User: The target is a UBC core domain-containing protein from the PVC group: MSDGNLIHPRRVLAEVELVSSHFGEVQFEDNWVLVWGFDLPDTFNRSISKLLIVLPNNYPESPPADLYLIKGLKKNGKTPEHYFEDKYGDSDIRKKGYAWYSIHFYSWNANALSMIRGDNLLVAINALYDALKFDEGER

The starting design is a 65-residue minibinder: MTRYTLEDIEEAKKSGNPRTRYFAEVAERLVEYEREETGVKTKRSSDRVATILFNEFDKQEARRQ

The predicted pose of the binder on its target:
Amino acid sequence: MSDGNLIHPRRVLAEVELVSSHFGEVQFEDNWVLVWGFDLPDTFNRSISKLLIVLPNNYPESPPADLYLIKGLKKNGKTPEHYFEDKYGDSDIRKKGYAWYSIHFYSWNANALSMIRGDNLLVAINALYDALKFDEGER
Amino acid sequence: MTRYTLEDIEEAKKSGNPRTRYFAEVAERLVEYEREETGVKTKRSSDRVATILFNEFDKQEARRQ
Repeated sequence: MSDGNLIHPRRVLAEVELVSSHFGEVQFEDNWVLVWGFDLPDTFNRSISKLLIVLPNNYPESPPADLYLIKGLKKNGKTPEHYFEDKYGDSDIRKKGYAWYSIHFYSWNANALSMIRGDNLLVAINALYDALKFDEGER
Repeated sequence: MTRYTLEDIEEAKKSGNPRTRYFAEVAERLVEYEREETGVKTKRSSDRVATILFNEFDKQEARRQ
């Protein structure tokens, strides 16, 4: 995966603060954001997962590139839809105990001047929660 | 959507709940970020930002109940 320096780092930092105000500890380094306490729907075998978000170089012009949850998650006792422990995404990340989650942001529309009036990381995280709850994802 | 104001941010900074206090400190900085980026510094615009931020915070707090 080719990562350059983020071209909108002030915007990313502001969005990280927004996320942290909702989820507590959030770690941001290079092009990734780690949410330590992402709440899972109550049908899962755990109440909380780490959530690792990999950002494209031009974020927010493009949506998050990859989303990862911890390995070992079950929904109603079964492997969740669109959740892959052993393929897709970055294998080095998966070896660290992460599973890749398949989600697409087909209508990503960020506002360059106002993070709250367009798509942002909190919107993306809420979309992931909805996808996990309602089994939405790619085809 | 419940309406909130800049005064609600100030009140939340004094909350007995640590999560609410932390949210309020962040909300204050994000209101200022929005003012700088948009160039719109009216009370009405800032209150709208506060309203959006608080409504998302309230939604998340309700989810944790």

Where does it sit on the target?

Reply: Binder helix 2 runs along target R10, A14, E17, L18, S20 and S21 and reaches L113 to I116. Helix 3 meets target I116, R117, L122, H22, F23, D39 and Y129. Every structure and binding outcome here comes from prediction, not measurement.

User: What does F23->Y + E37->D do to the binder?

Reply: In helix 2, F23 grazes target S21, while E37 forms a salt bridge with target R10 and touches L113. Predicted affinity falls sharply, and no reliable pose emerges. The shorter aspartate may miss R10, but neither replacement is isolated. The start remains the current lead.

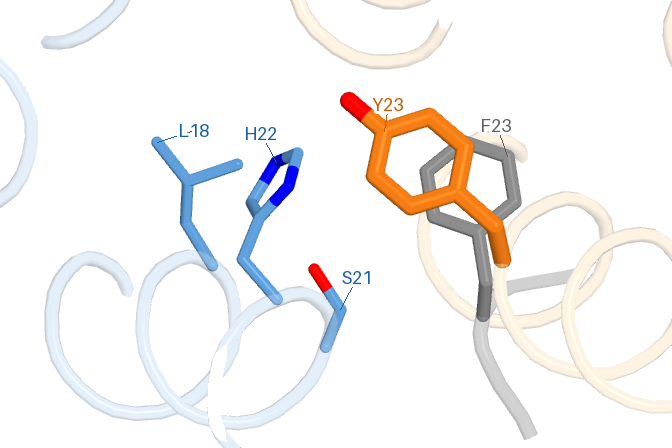
F23->Y near target L18, S21 and H22, with the old side chain gray, the new one orange and target residues blue. In every panel, a dashed line is a polar contact in that particular model; the text follows the consensus of the predictions, so the two can differ.

User: And F23->D + Y33->E + E56->N?

Reply: F23 brushes target S21, Y33 lies against target R10, A14 and M115, and helix 3's E56 touches target L122. The mutant scores far below the start and cannot be placed confidently. Putting a charge against nonpolar A14 and M115 is one plausible cost.

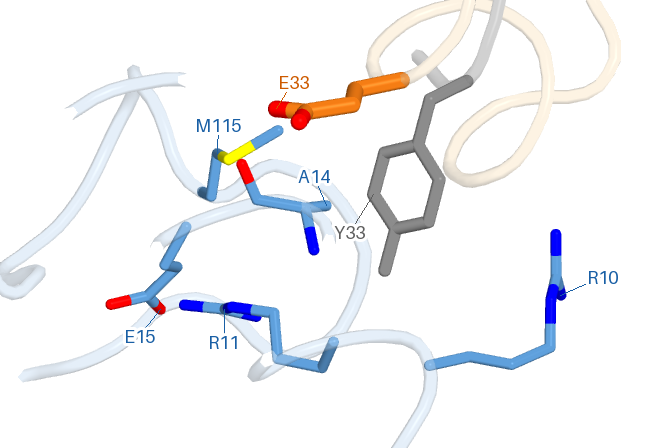
Y33->E, overlaid on the earlier pose, near target R10, A14 and M115.

User: What about F23->Y + K59->R + R64->E?

Reply: F23 skims target S21, K59 has no steady partner, and R64 bonds to target H22's backbone and pairs with D39. The combination is predicted to weaken binding greatly. Y23 rests on target S21 and H22 and R59 stays free, but E64 puts a negative charge beside target D39, suggesting repulsion.

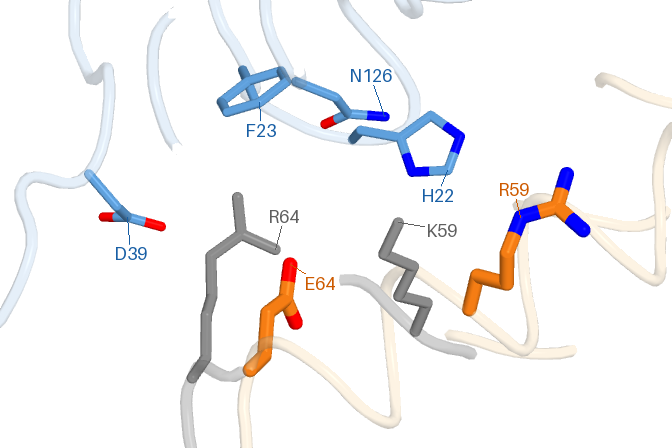
R64->E + K59->R near target H22, D39 and N126.

User: How does Y22->S + E37->W fare?

Reply: Y22 covers target S20 and S21, hydrogen-bonding to S20, and E37 pairs with target R10. Predicted affinity falls steeply. W37 reaches target R11 and A14, but S22 holds nothing. The new packing probably cannot repay the lost ring and salt bridge.

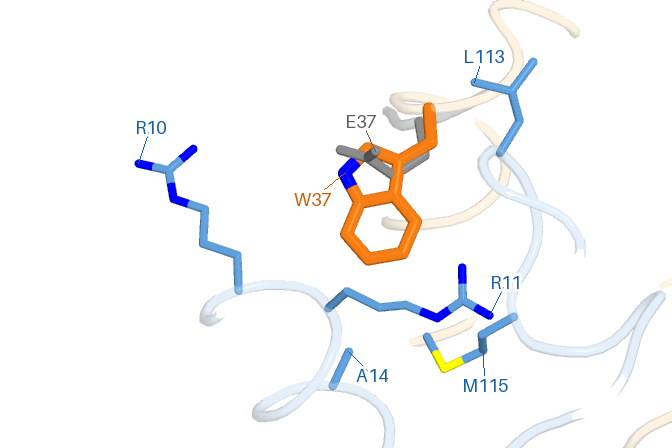
E37->W near target R10, R11 and A14.

User: What happens with V26->F + E56->R?

Reply: V26 nestles against target E17 and S21, and E56 against target L122. This scores far below the start, with no dependable pose. The ring may crowd valine's space, though the charge reversal could also matter.

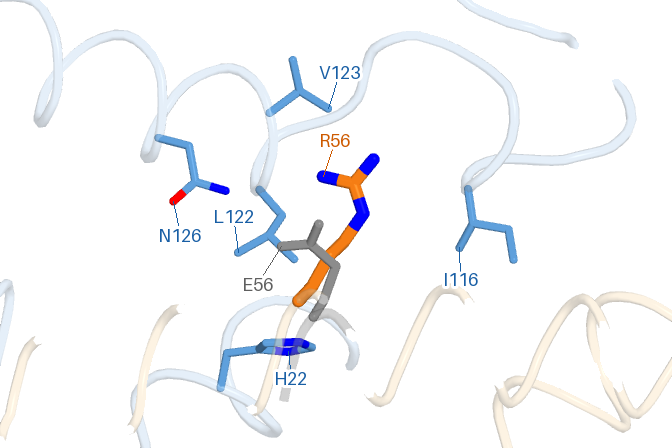
E56->R near target H22, L122 and N126.

User: And Y33->N + E34->K?

Reply: Y33 covers target R10, A14 and M115, while E34 hydrogen-bonds to target S114 and the M115 backbone. Predicted affinity falls a long way, leaving the pose uncertain. Asparagine offers less packing surface and lysine cannot accept hydrogen bonds, so both may contribute.

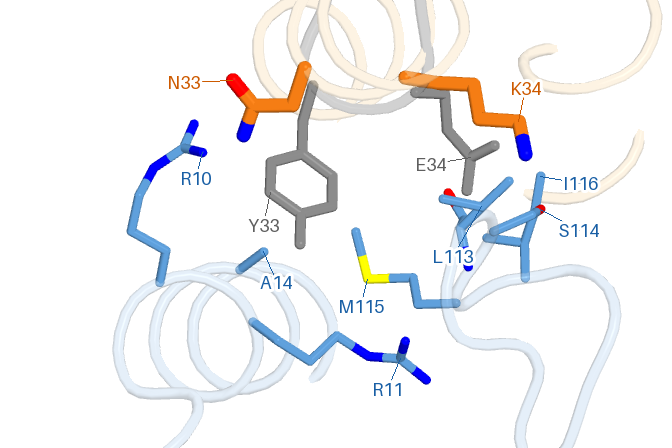
E34->K + Y33->N, overlaid on the earlier pose, near target A14, S114 and M115.

User: What about Y33->F + E34->D + E37->Q?

Reply: Y33 sits on target R10, A14 and M115, E34 bonds to target S114 and M115, and E37 pairs with target R10. Predicted affinity rises, making this the current lead. F33 retains target A14 and M115, D34 keeps the S114 bond and gains a salt bridge to target R117, and Q37 makes little contact. Binder S45 also bonds to R117, and L53 meets target I116. Engaging R117 may explain the gain, though no single replacement can claim it.

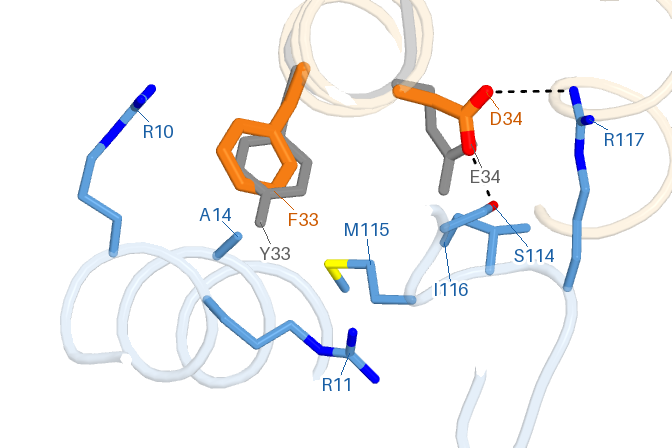
E34->D + Y33->F near target A14, S114, M115 and R117.

User: From there, what does Q37->I + S45->Y + R63->W do?

Reply: Q37 grazes target R10 and L113, S45 bonds to target R117, and R63 bonds to target N126 while leaning on Y129. The mutant scores far below the current lead and lacks a trustworthy pose. Bulky rings probably disrupt those polar contacts.

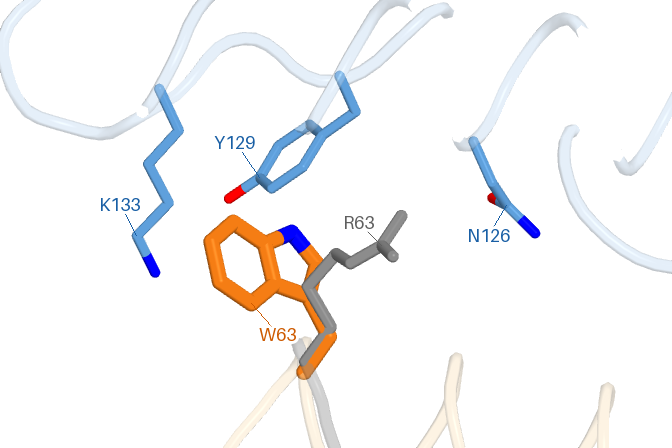
R63->W, overlaid on the earlier pose, near target N126, Y129 and K133.

User: And I52->E + L53->M?

Reply: Both helix 3 residues press against target I116. Predicted affinity falls. E52 and M53 still touch it, but binder F33 loses target M115 and Q60 loses target F23, despite new packing around target H22. A carboxylate is probably a poor neighbor for nonpolar I116.

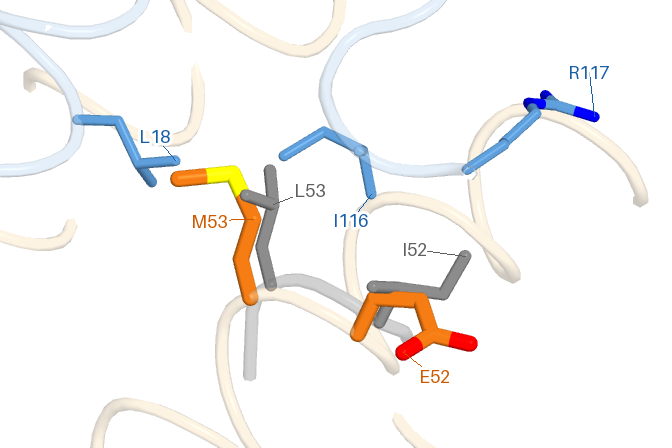
L53->M + I52->E near target L18, I116 and R117.

User: How about R29->K + E36->R + R63->N?

Reply: R29 pairs with target E17, E36 with target R10, and R63 contacts target N126 and Y129. This is predicted to weaken binding severely, with no clear placement. R36 would plausibly repel R10, while the shorter residues may miss their partners.

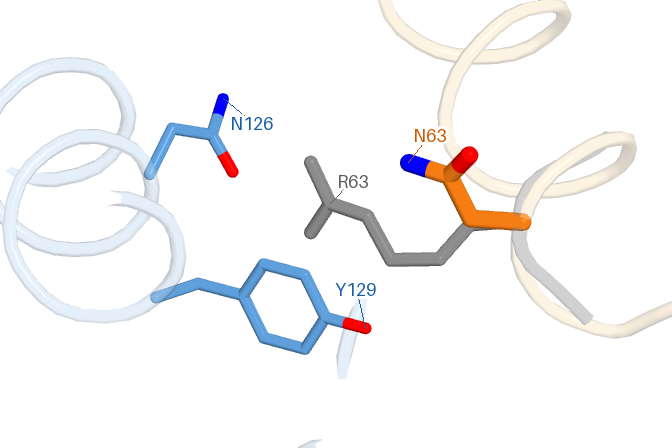
R63->N, overlaid on the earlier pose, near target N126 and Y129.

User: What comes of F23->V + D34->S?

Reply: F23 lightly touches target S21, and D34 holds target S114 and R117. Predicted affinity falls sharply, and the pose is unresolved. Neutral serine cannot keep the salt bridge, a likely contributor.

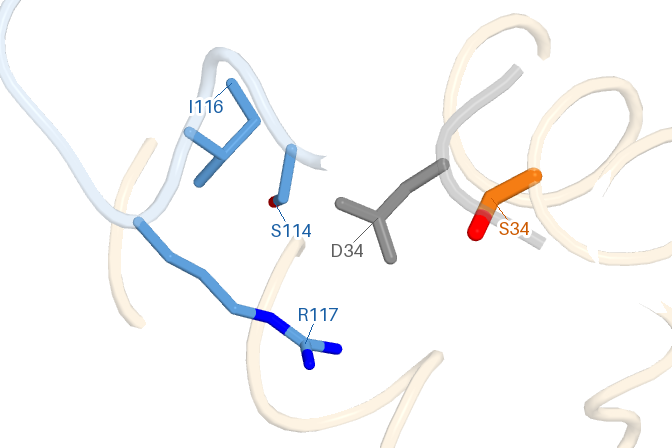
D34->S, overlaid on the earlier pose, near target S114, I116 and R117.

User: And E56->Q + K59->A?

Reply: E56 rests on target L122, while K59 has no lasting contact. The mutant scores far above the current lead and takes its place. Q56 still touches L122 and A59 stays free, so contacts do not explain the gain. A neutral amide may be easier to bury beside leucine.

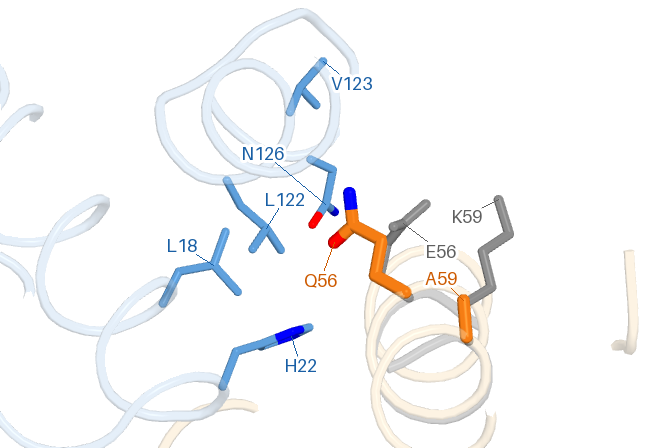
E56->Q + K59->A near target H22, L122 and N126.

User: What does R48->W + L53->F do?

Reply: R48 lies near the like-charged target R117, and L53 touches target I116. The pair is predicted to weaken binding. W48 lies against target I116 and R117, and F53 against target L18 and I116. The contacts show no clear cause, though the larger rings may fit awkwardly.

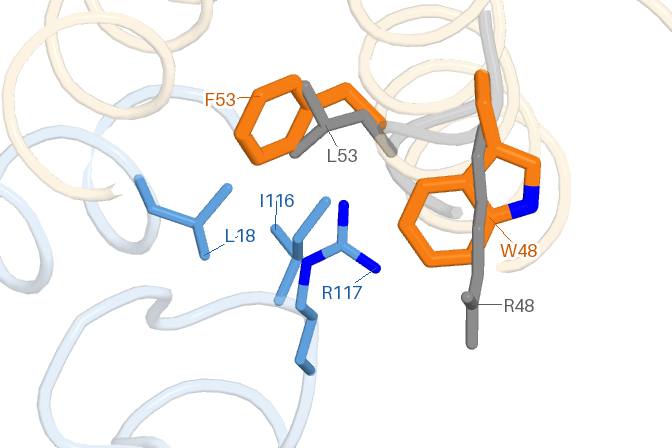
L53->F + R48->W near target L18, I116 and R117.

User: And Y22->F + Q60->E?

Reply: Y22 hydrogen-bonds to target S20, while Q60 touches target H22 and F23 and bonds to D39. This scores below the current lead. Both keep their packing, but F22 loses the S20 bond and E60 brings a like charge to D39. Either could be responsible.

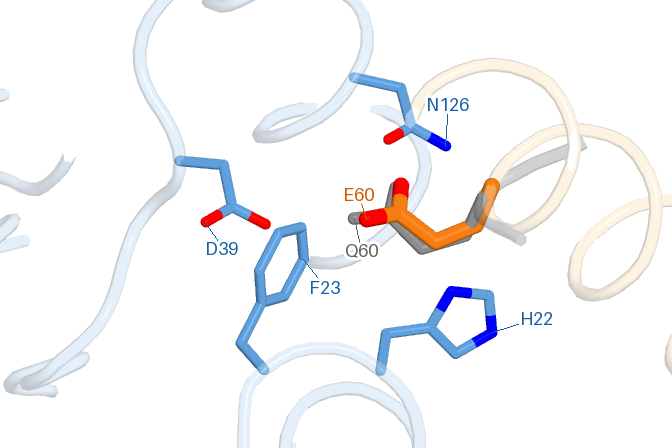
Q60->E near target H22, F23 and D39.

User: What about S45->I + L53->A?

Reply: S45 bonds to target R117, and L53 leans on target I116. Predicted affinity falls heavily, with no credible pose. Isoleucine lacks a hydroxyl and alanine has little reach, so both contacts probably suffer.

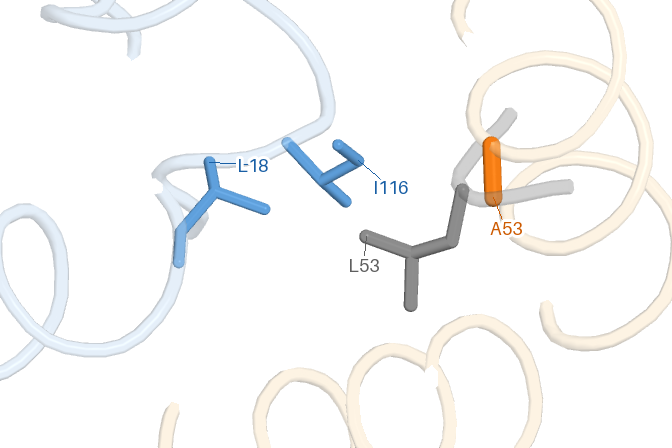
L53->A near target L18 and I116.

User: How does R48->D + Q60->T fare?

Reply: R48 sits near target R117, and Q60 contacts target H22, F23 and D39. The mutant is predicted to strengthen binding and becomes the current lead. D48 only grazes R117. T60 keeps the packing and hydrogen-bonds to H22 instead of D39, while binder F57 also meets H22. Relieved repulsion, a better fit at H22, or both could account for it.

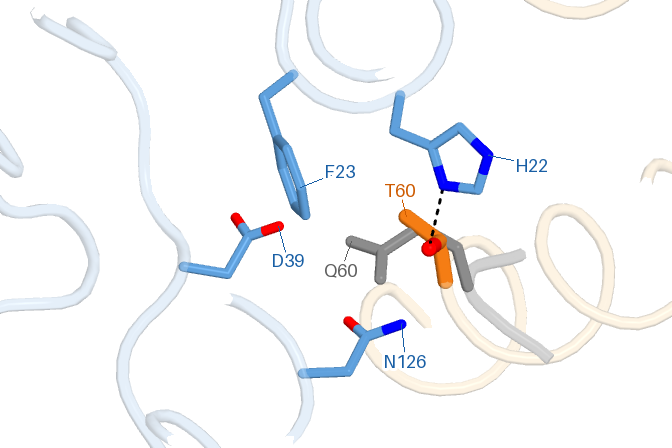
Q60->T near target H22, F23 and D39.

User: And T38->K + R64->G?

Reply: T38 touches target L113 and S114, and R64 holds target H22 and D39. This scores far below the current lead. G64 contacts nothing, K38 keeps L113 but approaches target R117, and binder D34 and S45 lose their bonds to R117. Repulsion and the lost D39 salt bridge are likely costs.

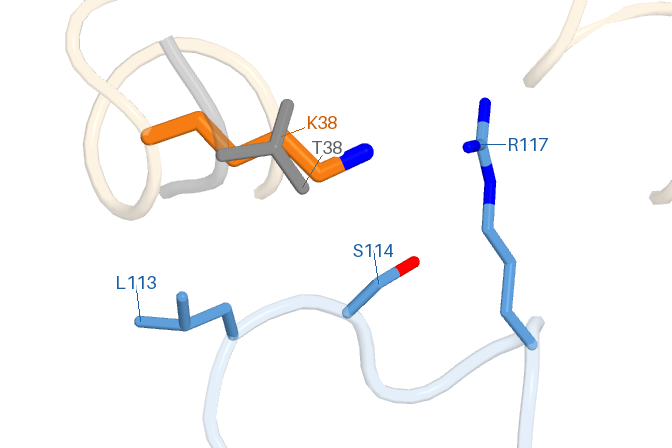
T38->K near target L113, S114 and R117.

User: Which design is best overall?

Reply: It carries Y33->F + E34->D + E37->Q + R48->D + E56->Q + K59->A + Q60->T and scores far above the start, with a confidently predicted interface.

Its sequence is: MTRYTLEDIEEAKKSGNPRTRYFAEVAERLVEFDREQTGVKTKRSSDDVATILFNQFDATEARRQ

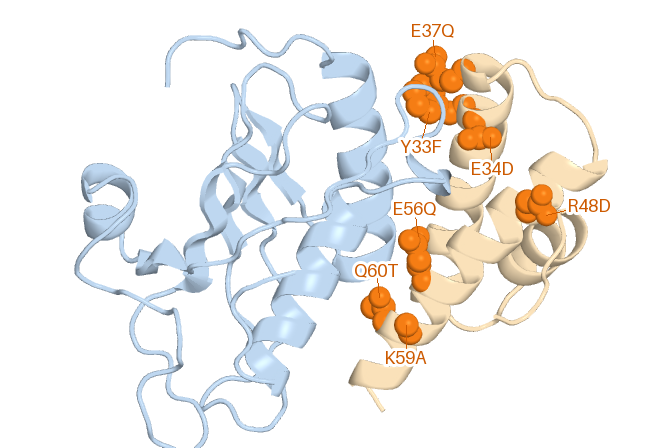
The whole final complex, with the target pale blue, the binder pale orange and side chains that differ from the start as orange spheres.

User: What does this target want from a binder?

Reply: Since the replacements come in groups, individual preferences are inferences. The predictions favor a closely fitted nonpolar center: compact V26 against target E17 and S21, L30 and aromatic F33 over target A14 and M115, and aliphatic V49, I52 and L53 around target I116.

Around it, they favor complementary charges, with binder R29, D34, E36 and R64 facing target E17, R117, R10 and D39, respectively. Hydroxyl-bearing Y22, S45 and T60 suit target S20, R117 and H22, neutral Q56 suits target L122, and long R63 reaches target N126 and Y129.

They disfavor acids beside target D39 or I116, positive charges near target R10 or R117, removing the rings at binder positions 22 and 33, and adding bulky rings where smaller side chains already fit.